The starting design is a 119-residue nanobody that sits with its CDR3 loop against the target, an adenylate kinase isoenzyme 6 homolog from the NPAAA clade.

Target sequence: MSSLLQFAILESLFNIFTGKCIVVMAQESGKRKKPNILVTGTPGTGKTTMSTALAEATQLNHINIGDLVKEKKLHDGWDDELDSYILNEDLVCDELEDIMEEGGNIVDYHGCDFFPERWFDCVVVLQTDNSVLYDRLSKRGYKDSKLSNNVECEIFQILLEEAKESYAEDKVVALKSDNIEDISRNVATLTDWIRNWSIPV

Starting nanobody: QVQLAETGGGLVQPGGARTLSCAASESSRRLRKRGWYRQAPGKPRELVAEIRRSGRIKYGDSLKGRFTISRDNAANTVNLQMNNLAPEDTALYYCNAVKYTIDDRVDYWGQGTQVTVSS

The predicted pose of the binder on its target:
């Protein structure tokens, strides 16, 4: 199934957000030569998969926040209950400041509201059908309250609400991410956007 | 496990004021977002106010101007000042906190404190 065919079907929703994003964003990024993109969404929506494919297609720098935090020890220690590291937002922002100033980055994380607003030219919120998300998280080993909390977060679109509160509405786009065809279409769309980003007006 | 304890509920006269407080068992540094929600009988839980680690604040749509959220990082508390209370503000008020890890986003909830505005 062609990603261009699915693009036509979803274009009305995408055009409301991406049309504004495409038209306005060149004006706000006058210093950097390549854009910065945040790819966010509930755990299990395919952020890292899409970000990896987008980085390969565009040669932009993929920054996985989880990997960065572990590698550079940008955390407030281990949480025994959650079996994971607690993210230190200030250390993450300090680490990334110079890289984000240069531009050309795809940041991949399941949060969005602690980054400086000026860092991102586009904020992509991935969305996944409840049943697909449930299945993915179950396969990751999520159980009980951890599973239900994340599925509920997606049902109520918490990340989209947070993105709209944290960034100018014309920077925020929601993209469907249920399957490989969605990922391919999203990568193609964003690749085109990235390649046309610096066009003089 | 983050433990949240609400205080300050009770009976109040119409037009009156009330301050709710929520103490957390963990440092504000480890909590990204703190907030207050409420639930009236037969209605869904709704946002009242939230304050982010950055200090950014959001209020529920119908509550702007009457309620004020503030944070005391030294005491690990978040306070909700409620003014000009009306019978429709009668609800069970819940404290909320959000923790981010490199893998997960997790919400924590208090037991709730009842606020009753008599007619």
């Amino acid at each position: 199934m062609s990603s261009l065919l699915q693009f036509a079907i979803l274009e009305s929703l995408f055009n409301i957000f991406t049309g504004k994003c495409i038209v306005v964003m060149a004006q706000e990024s006058g210093k950097r030569k390549k854009p910065n993109i945040l790819v966010t969404g509930t755990p299990g929506t395919g952020k890292t998969t899409m970000s990896t494919a987008l980085a390969e297609a565009t040669q932009l720098n993929h920054i996985n926040i989880g990997d960065l935090v572990k590698e550079k020890k940008l955390h407030d220690g281990w949480d025994d209950e959650l079996d994971s590291y607690i993210l230190n937002e200030d250390l993450v922002c300090d680490e990334l400041e110079d890289i984000m100033e240069e531009g050309g980055n795809i940041v991949d994380y399941h949060g969005c509201d602690f980054f400086p607003e000026r860092w991102f030219d586009c904020v992509v919120v991935l969305q996944t059908d409840n049943s697909v998300l449930y299945d993915r998280l179950s396969k990751r080993g999520y159980k009980d309250s951890k599973l239900s909390n994340n599925v509920e977060c997606e049902i109520f679109q918490i990340l989209l609400e947070e993105a709209k509160e944290s960034y100018a509405e014309d920077k925020v786009v929601a993209l469907k991410s249920d399957n490989i065809e969605d990922i391919s279409r999203n990568v193609a769309t964003l690749t085109d956007w990235i390649r046309n980003w610096s066009i003089p007006v | 496990q983050v433990q949240l304890a609400e205080t300050g509920g009770g009976l109040v006269q119409p037009g009156g004021a009330r301050t709710l407080s929520c103490a957390a068992s963990e440092s504000s540094r480890r909590l990204r977002k703190r907030g207050w929600y409420r639930q009236a009988p037969g209605k869904p839980r709704e946002l009242v106010a939230e304050i982010r680690r950055s200090g950014r604040i959001k209020y529920g749509d119908s509550l702007k101007g009457r309620f004020t959220i503030s944070r005391d990082n030294a005491a690990n508390t978040v306070n909700l000042q409620m003014n000009n209370l009306a019978p429709e503000d009668t609800a069970l008020y819940y404290c909320n906190a959000v923790k981010y890890t490199i893998d997960d986003r997790v919400d924590y909830w208090g037991q709730g404190t009842q606020v009753t505005v008599s007619s």

Numbering runs sequentially along each chain, without an antibody scheme. In CDR3, binder Y100 and I102 form backbone-to-backbone hydrogen bonds with target L87 and Y85, while binder T101 nestles against target L82, S84 and Y85. Arginines and lysines from all three CDRs meet acidic target residues. All structures and binding effects here are computed, not measured.

Do E26Q, R29Y, T101D and Y108F together push affinity up or down? Far down, in the prediction. Binder Q26 gains a hydrogen bond to target E81, F108 loses one, and position 29 stays peripheral. Aspartate at 101 gives up threonine's packing against target L82 and Y85 and its hydrogen bond to S84. A charge in that snug spot may be costly, though no mutation is tested alone.

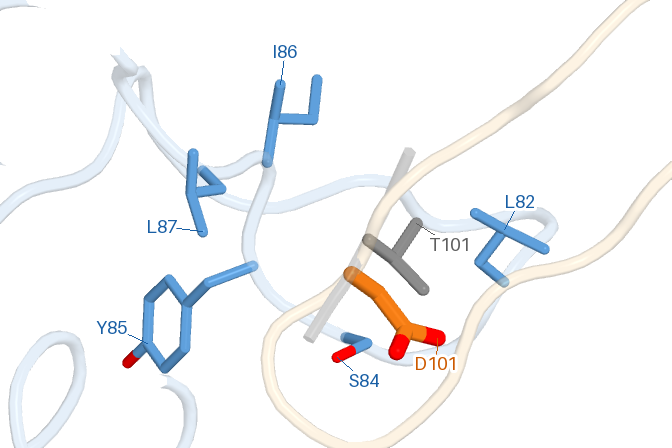
T101D beside target L82, S84 and Y85, with the old side chain gray, the new one orange and target residues blue. Only one of the repeated predictions is pictured each time, with dashes for its possible hydrogen bonds; the text goes by what most predictions agree on, which may be fewer bonds.

Does the mutant with R56N, T101W, I102T and D103G enhance binding? No, predicted binding falls sharply. Binder positions 101 and 103 lose their hydrogen bonds to target S84, and the smaller T102 no longer packs against target K70 and Y85. The backbone bond from binder Y100 to target L87 also goes, suggesting a poorly seated loop.

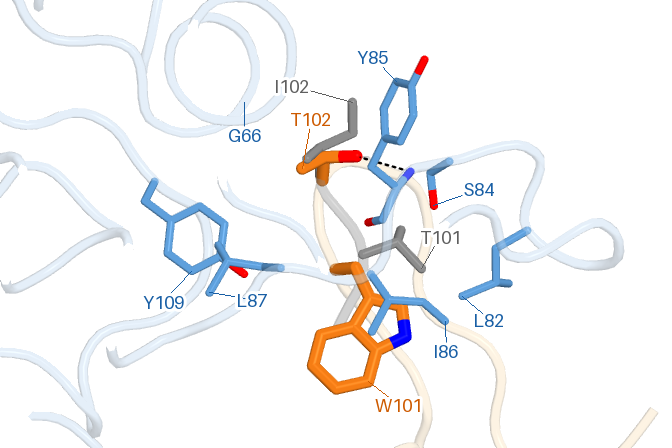
T101W and I102T with target G66, S84, Y85 and L87.

Does pairing R30F with T101W weaken binding? Yes, it is predicted to do so severely. In the working design, binder R30 in CDR1 forms a salt bridge with target D79, which phenylalanine cannot make, and T101 fills a space that may be too tight for tryptophan. The mutant cannot be placed reliably on the target, so both explanations are tentative.

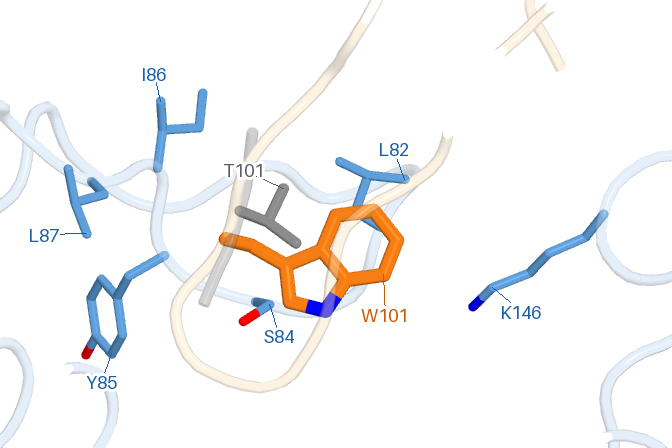
T101W with target L82, S84, Y85 and I86.

Would you expect R29A to make a better or a worse binder? Neither; it stays comparable in the model. Both arginine and alanine merely graze target D76, so the long side chain seems to contribute little at this CDR1 position. The starting nanobody remains the working design.

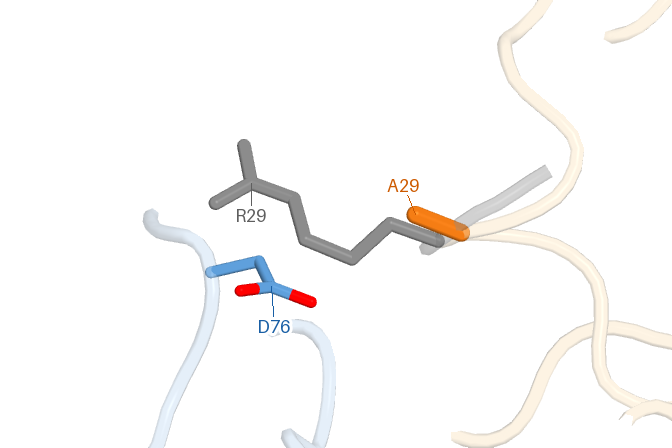
R29A beside target D76.

How does the mutant with R29Y and I102W compare with the working design in affinity? It is predicted to fall short. Binder Y29 finds no lasting contact, while W102 keeps isoleucine's contacts and adds a hydrogen bond to target S84. Elsewhere, binder K58 parts from target E165, and binder Y100 loses its bond to target E162. The bulky tryptophan may disturb the fit farther along the interface.

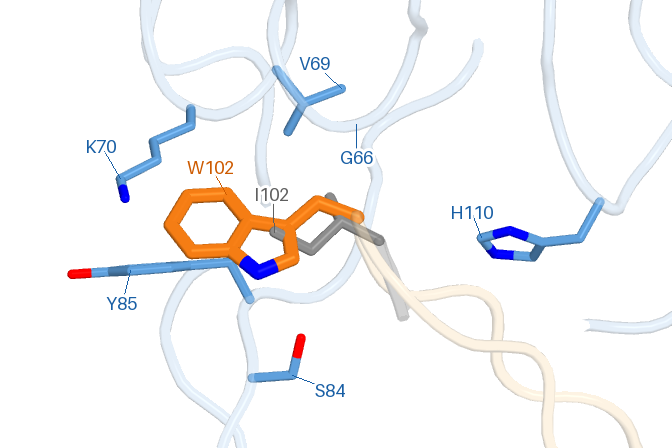
I102W with target G66, V69, K70 and Y85.

Which binds more strongly, the working design or a mutant with Y100F, D103K, V106A and Y108W? The working design, by prediction. Without its hydroxyl, binder F100 cannot hydrogen-bond to target E162, and its packing against target Y109 and G111 goes too. Binder K103 gains a salt bridge to target D83 but lies near the target's positive K146. Binder A106 and W108 both touch target L82, though the bond from position 108 to target E81 is lost. Missing polar contacts and repulsion could each contribute.

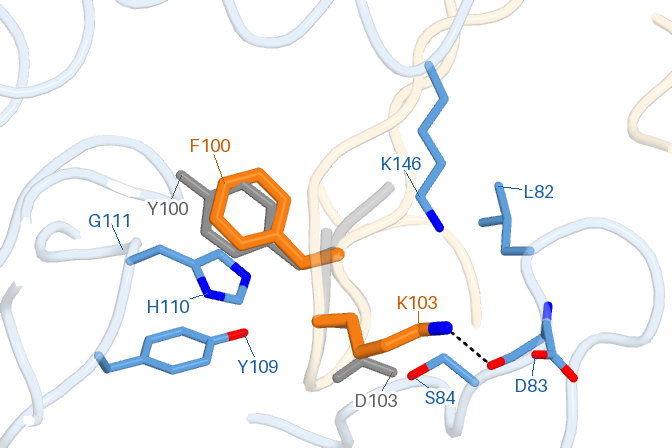
Y100F and D103K with target D83, Y109, G111 and K146.

In your opinion, does D104R move affinity up or down? Neither direction, the model suggests. Aspartate's hydrogen bond to target Y142 and salt bridge to K146 give way to arginine's contacts with target L82 and S145. Binder D103 takes over the salt bridge, which may cushion the charge reversal. The mutation is not kept.

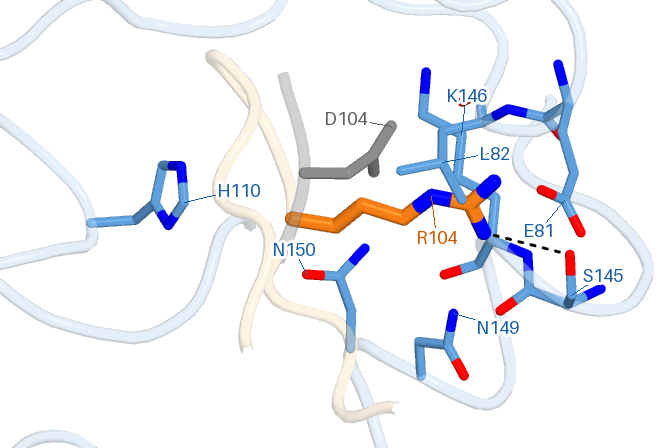
D104R with target L82, S145 and K146.

Does combining R52K with T101S enhance binding? No, predicted binding is essentially unaltered, and neither is adopted. Lysine preserves the salt bridge from CDR2 to target D113. Serine packs less than threonine but keeps the hydrogen bond to target S84, so a small side chain with a hydroxyl may suffice here.

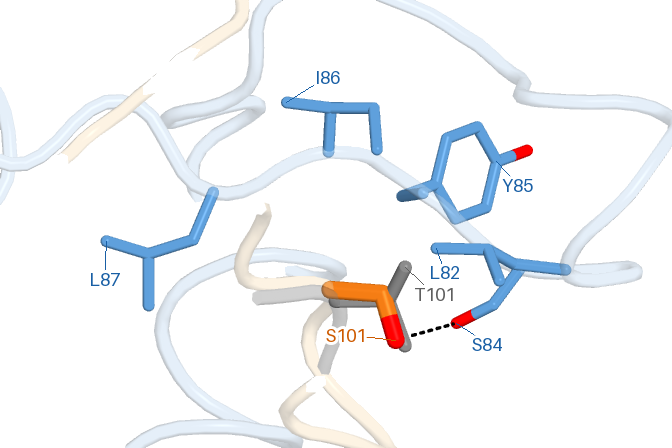
T101S with target L82, S84 and Y85.

Does K58R weaken binding? No, modelled binding looks unaffected. At this CDR2 position, either positive side chain rests against target E165 and forms a salt bridge with it. An added bridge from binder R52 to the same glutamate brings no evident benefit, and the working design keeps its lysine.

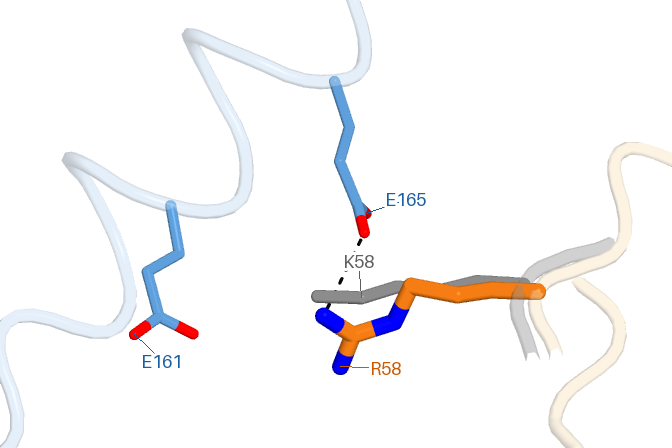
K58R beside target E161 and E165.

Could you assess whether D104F makes a better or a worse binder? Neither; it is predicted to stay comparable. Phenylalanine gives up the salt bridge to target K146 and the hydrogen bond to Y142, but lies against both residues and target L82. The backbone bond to target H110 survives. Nonpolar contact seems to make up for the lost polar bonds, and aspartate stays in the working design.

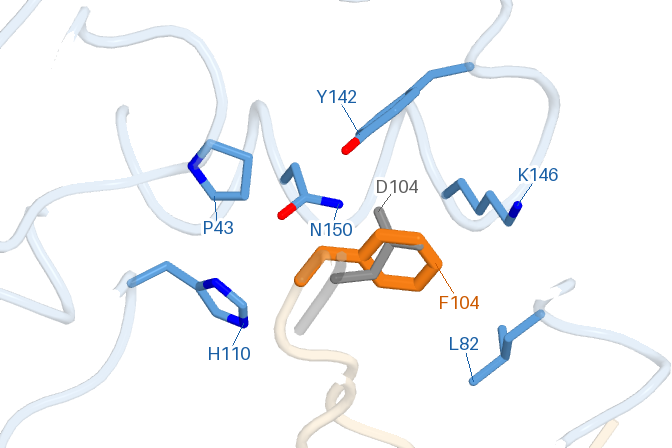
D104F with target L82, Y142 and K146.

How does the Y100R mutant compare with the working design in affinity? It is predicted to outperform it. Arginine retains the backbone bond to target L87 and the contact with Y109, and replaces tyrosine's hydrogen bond with salt bridges to target D113 and E162. A long, positive side chain appears to suit this acidic patch, even though binder K33 loses its own bridge to target E162. Y100R enters the working design.

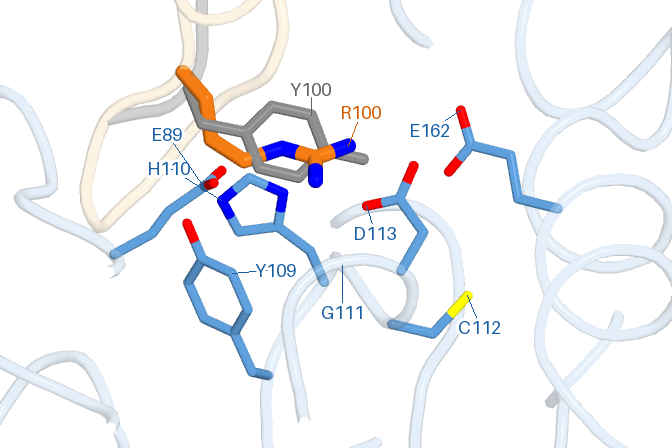
Y100R with target Y109, D113 and E162.

Which ranks higher for binding, the working design or a mutant with R52G, T101S, D103W and Y108Q? The working design, by a wide computed margin. Glycine cannot make binder R52's salt bridge to target D113, and the mutations at 103 and 108 replace side chains that hydrogen-bond to target S84 and E81. T101S is tolerated in an earlier mutant, which casts more suspicion on the other three. With no trustworthy placement of this mutant, however, the cause remains open.

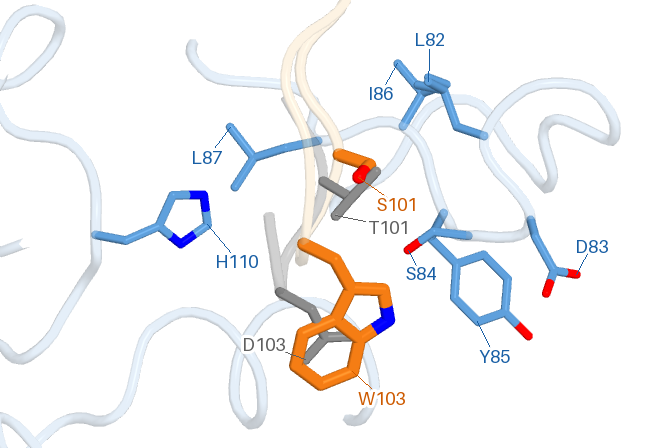
T101S and D103W with target L82, D83, S84 and H110.

Would you say R52Y, R56Y, R105E and Y108F together push affinity up or down? Up, according to the prediction. The nanobody shifts on the target, and both new CDR2 tyrosines settle against target I158, with Y52 also touching target E162 and Y56 touching target E161. Binder positions 52 and 105 lose their salt bridges to target D113 and E162, and position 108 loses its bond to target E81. In exchange, binder R29 and R30 pair with target D90, and binder R32 with target E162. Aromatic packing on the helix and the new charge pairs may outweigh the losses, but no single mutation can take the credit. All four are carried forward.

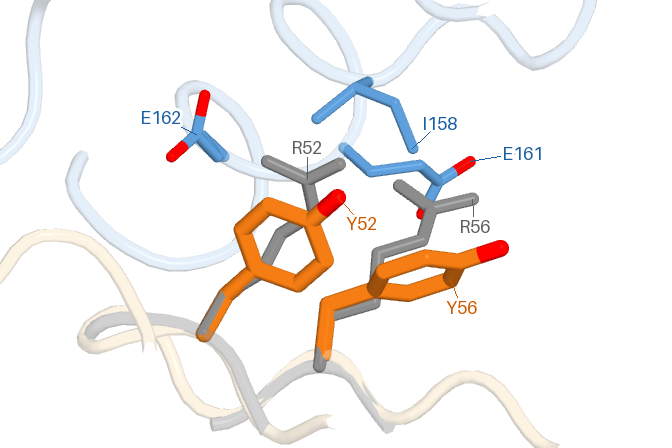
R52Y and R56Y with target I158, E161 and E162, the old binder laid onto the new pose.

Does the mutant with Y52W and K99F enhance binding? No, it greatly reduces predicted binding. In the working design, binder Y52 lies against target I158 and E162, while binder K99 in CDR3 touches target I86 and forms a salt bridge with D76. Phenylalanine removes that charge, and tryptophan may crowd the helix. The computation settles on no dependable arrangement, so these remain guesses.

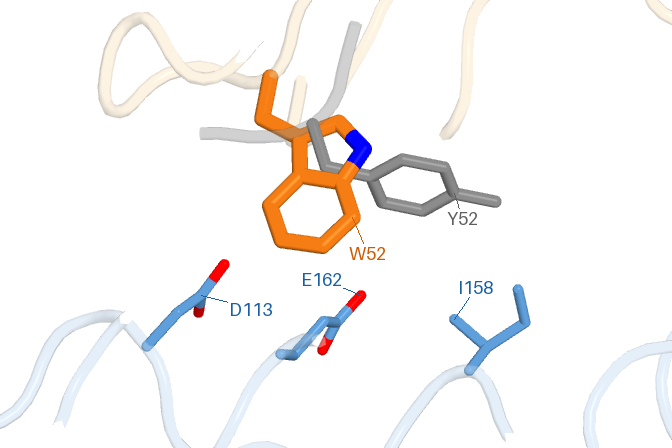
Y52W with target D113, I158 and E162.

Does R53G weaken binding? Yes, the modelled drop is large. Binder R53 reaches from CDR2 to form salt bridges with target E89 and D113, whereas glycine only brushes D113. Binder R100 picks up a bridge to target E89, but binder R30 loses target D90, and binder S54 leaves target E162 and E165. Since this mutation comes alone, the arginine appears to be an important anchor, though glycine's flexibility could also loosen the loop.

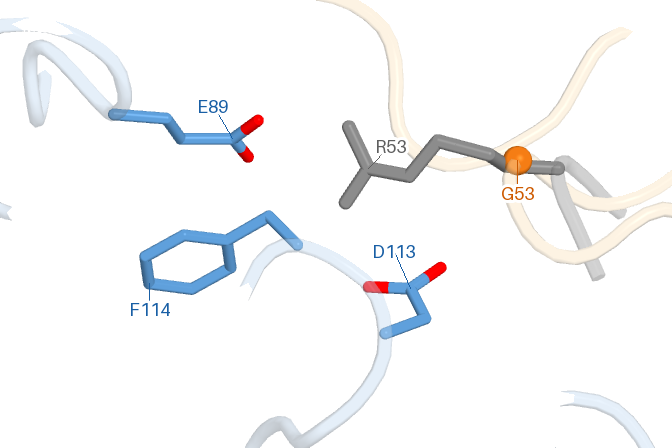
R53G with target E89, D113 and F114.

Do R32S and E105R together turn this into a better or a worse binder? A better binder, the model predicts. In CDR1, binder position 32 trades arginine's salt bridge to target E162 for serine's hydrogen bond to target E89. At 105, a glutamate that only skims target L82 reverts to arginine, which pairs with target E162 and makes a backbone hydrogen bond with N149. The nanobody shifts again: its K33 gains target D113, its R29 and R30 release target D90, and its Y52 leaves target I158. Moving the positive charge from 32 to 105 may suit the acidic surface better, though the two mutations are not separated. Both are kept.

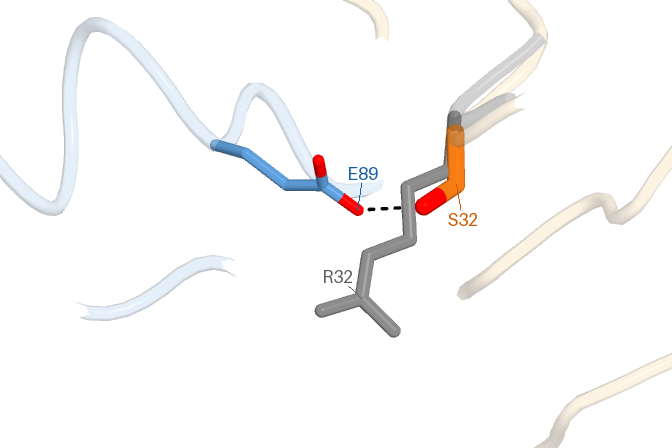
R32S beside target E89, the old binder laid onto the new pose.

This working design is the best overall and is predicted to bind far better than the start. It carries R32S, R52Y, R56Y, Y100R and Y108F, with position 105 back at its original arginine, and its interface is modelled with confidence.

Final nanobody: QVQLAETGGGLVQPGGARTLSCAASESSRRLSKRGWYRQAPGKPRELVAEIYRSGYIKYGDSLKGRFTISRDNAANTVNLQMNNLAPEDTALYYCNAVKRTIDDRVDFWGQGTQVTVSS

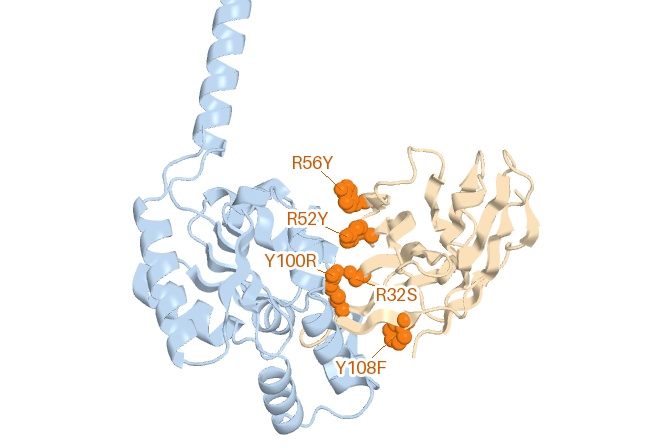
The whole final complex, with the target pale blue, the binder pale orange and the side chains that differ from the start as orange spheres.

The predictions favor a binder whose CDR3 backbone, at positions 100 and 102, pairs with the target strand holding Y85 and L87. Binder position 101 seems to need a small hydroxyl side chain, threonine or serine, to bond with target S84. Isoleucine at 102 fits against target G66, V69, K70 and Y85. Aspartate at 103 also bonds to target S84, and every mutant that replaces it fares worse, though always alongside other mutations.

Around that core, the predictions favor positive side chains facing the target's acidic residues. The clearest cases are binder R100, which finally reaches target E89, D113 and E162, and binder R53, which ends up paired with target D76 and D90. Binder K33, K99 and R105 add further salt bridges. Placement seems to matter more than total charge, since the best design has neutral S32 and Y52 hydrogen-bonding to target E89 and D113. Binder Y56 and F108 make no steady contact in the final model, so their value is uncertain. In the starting pose, positions 29, 58 and 104 accept the single mutations tried without predicted gain.

The predictions argue most directly against glycine at binder position 53. On the less direct evidence of combined mutations, they also discourage aspartate or tryptophan at 101, threonine or tryptophan at 102, and trading the lysine at 99 for an aromatic ring.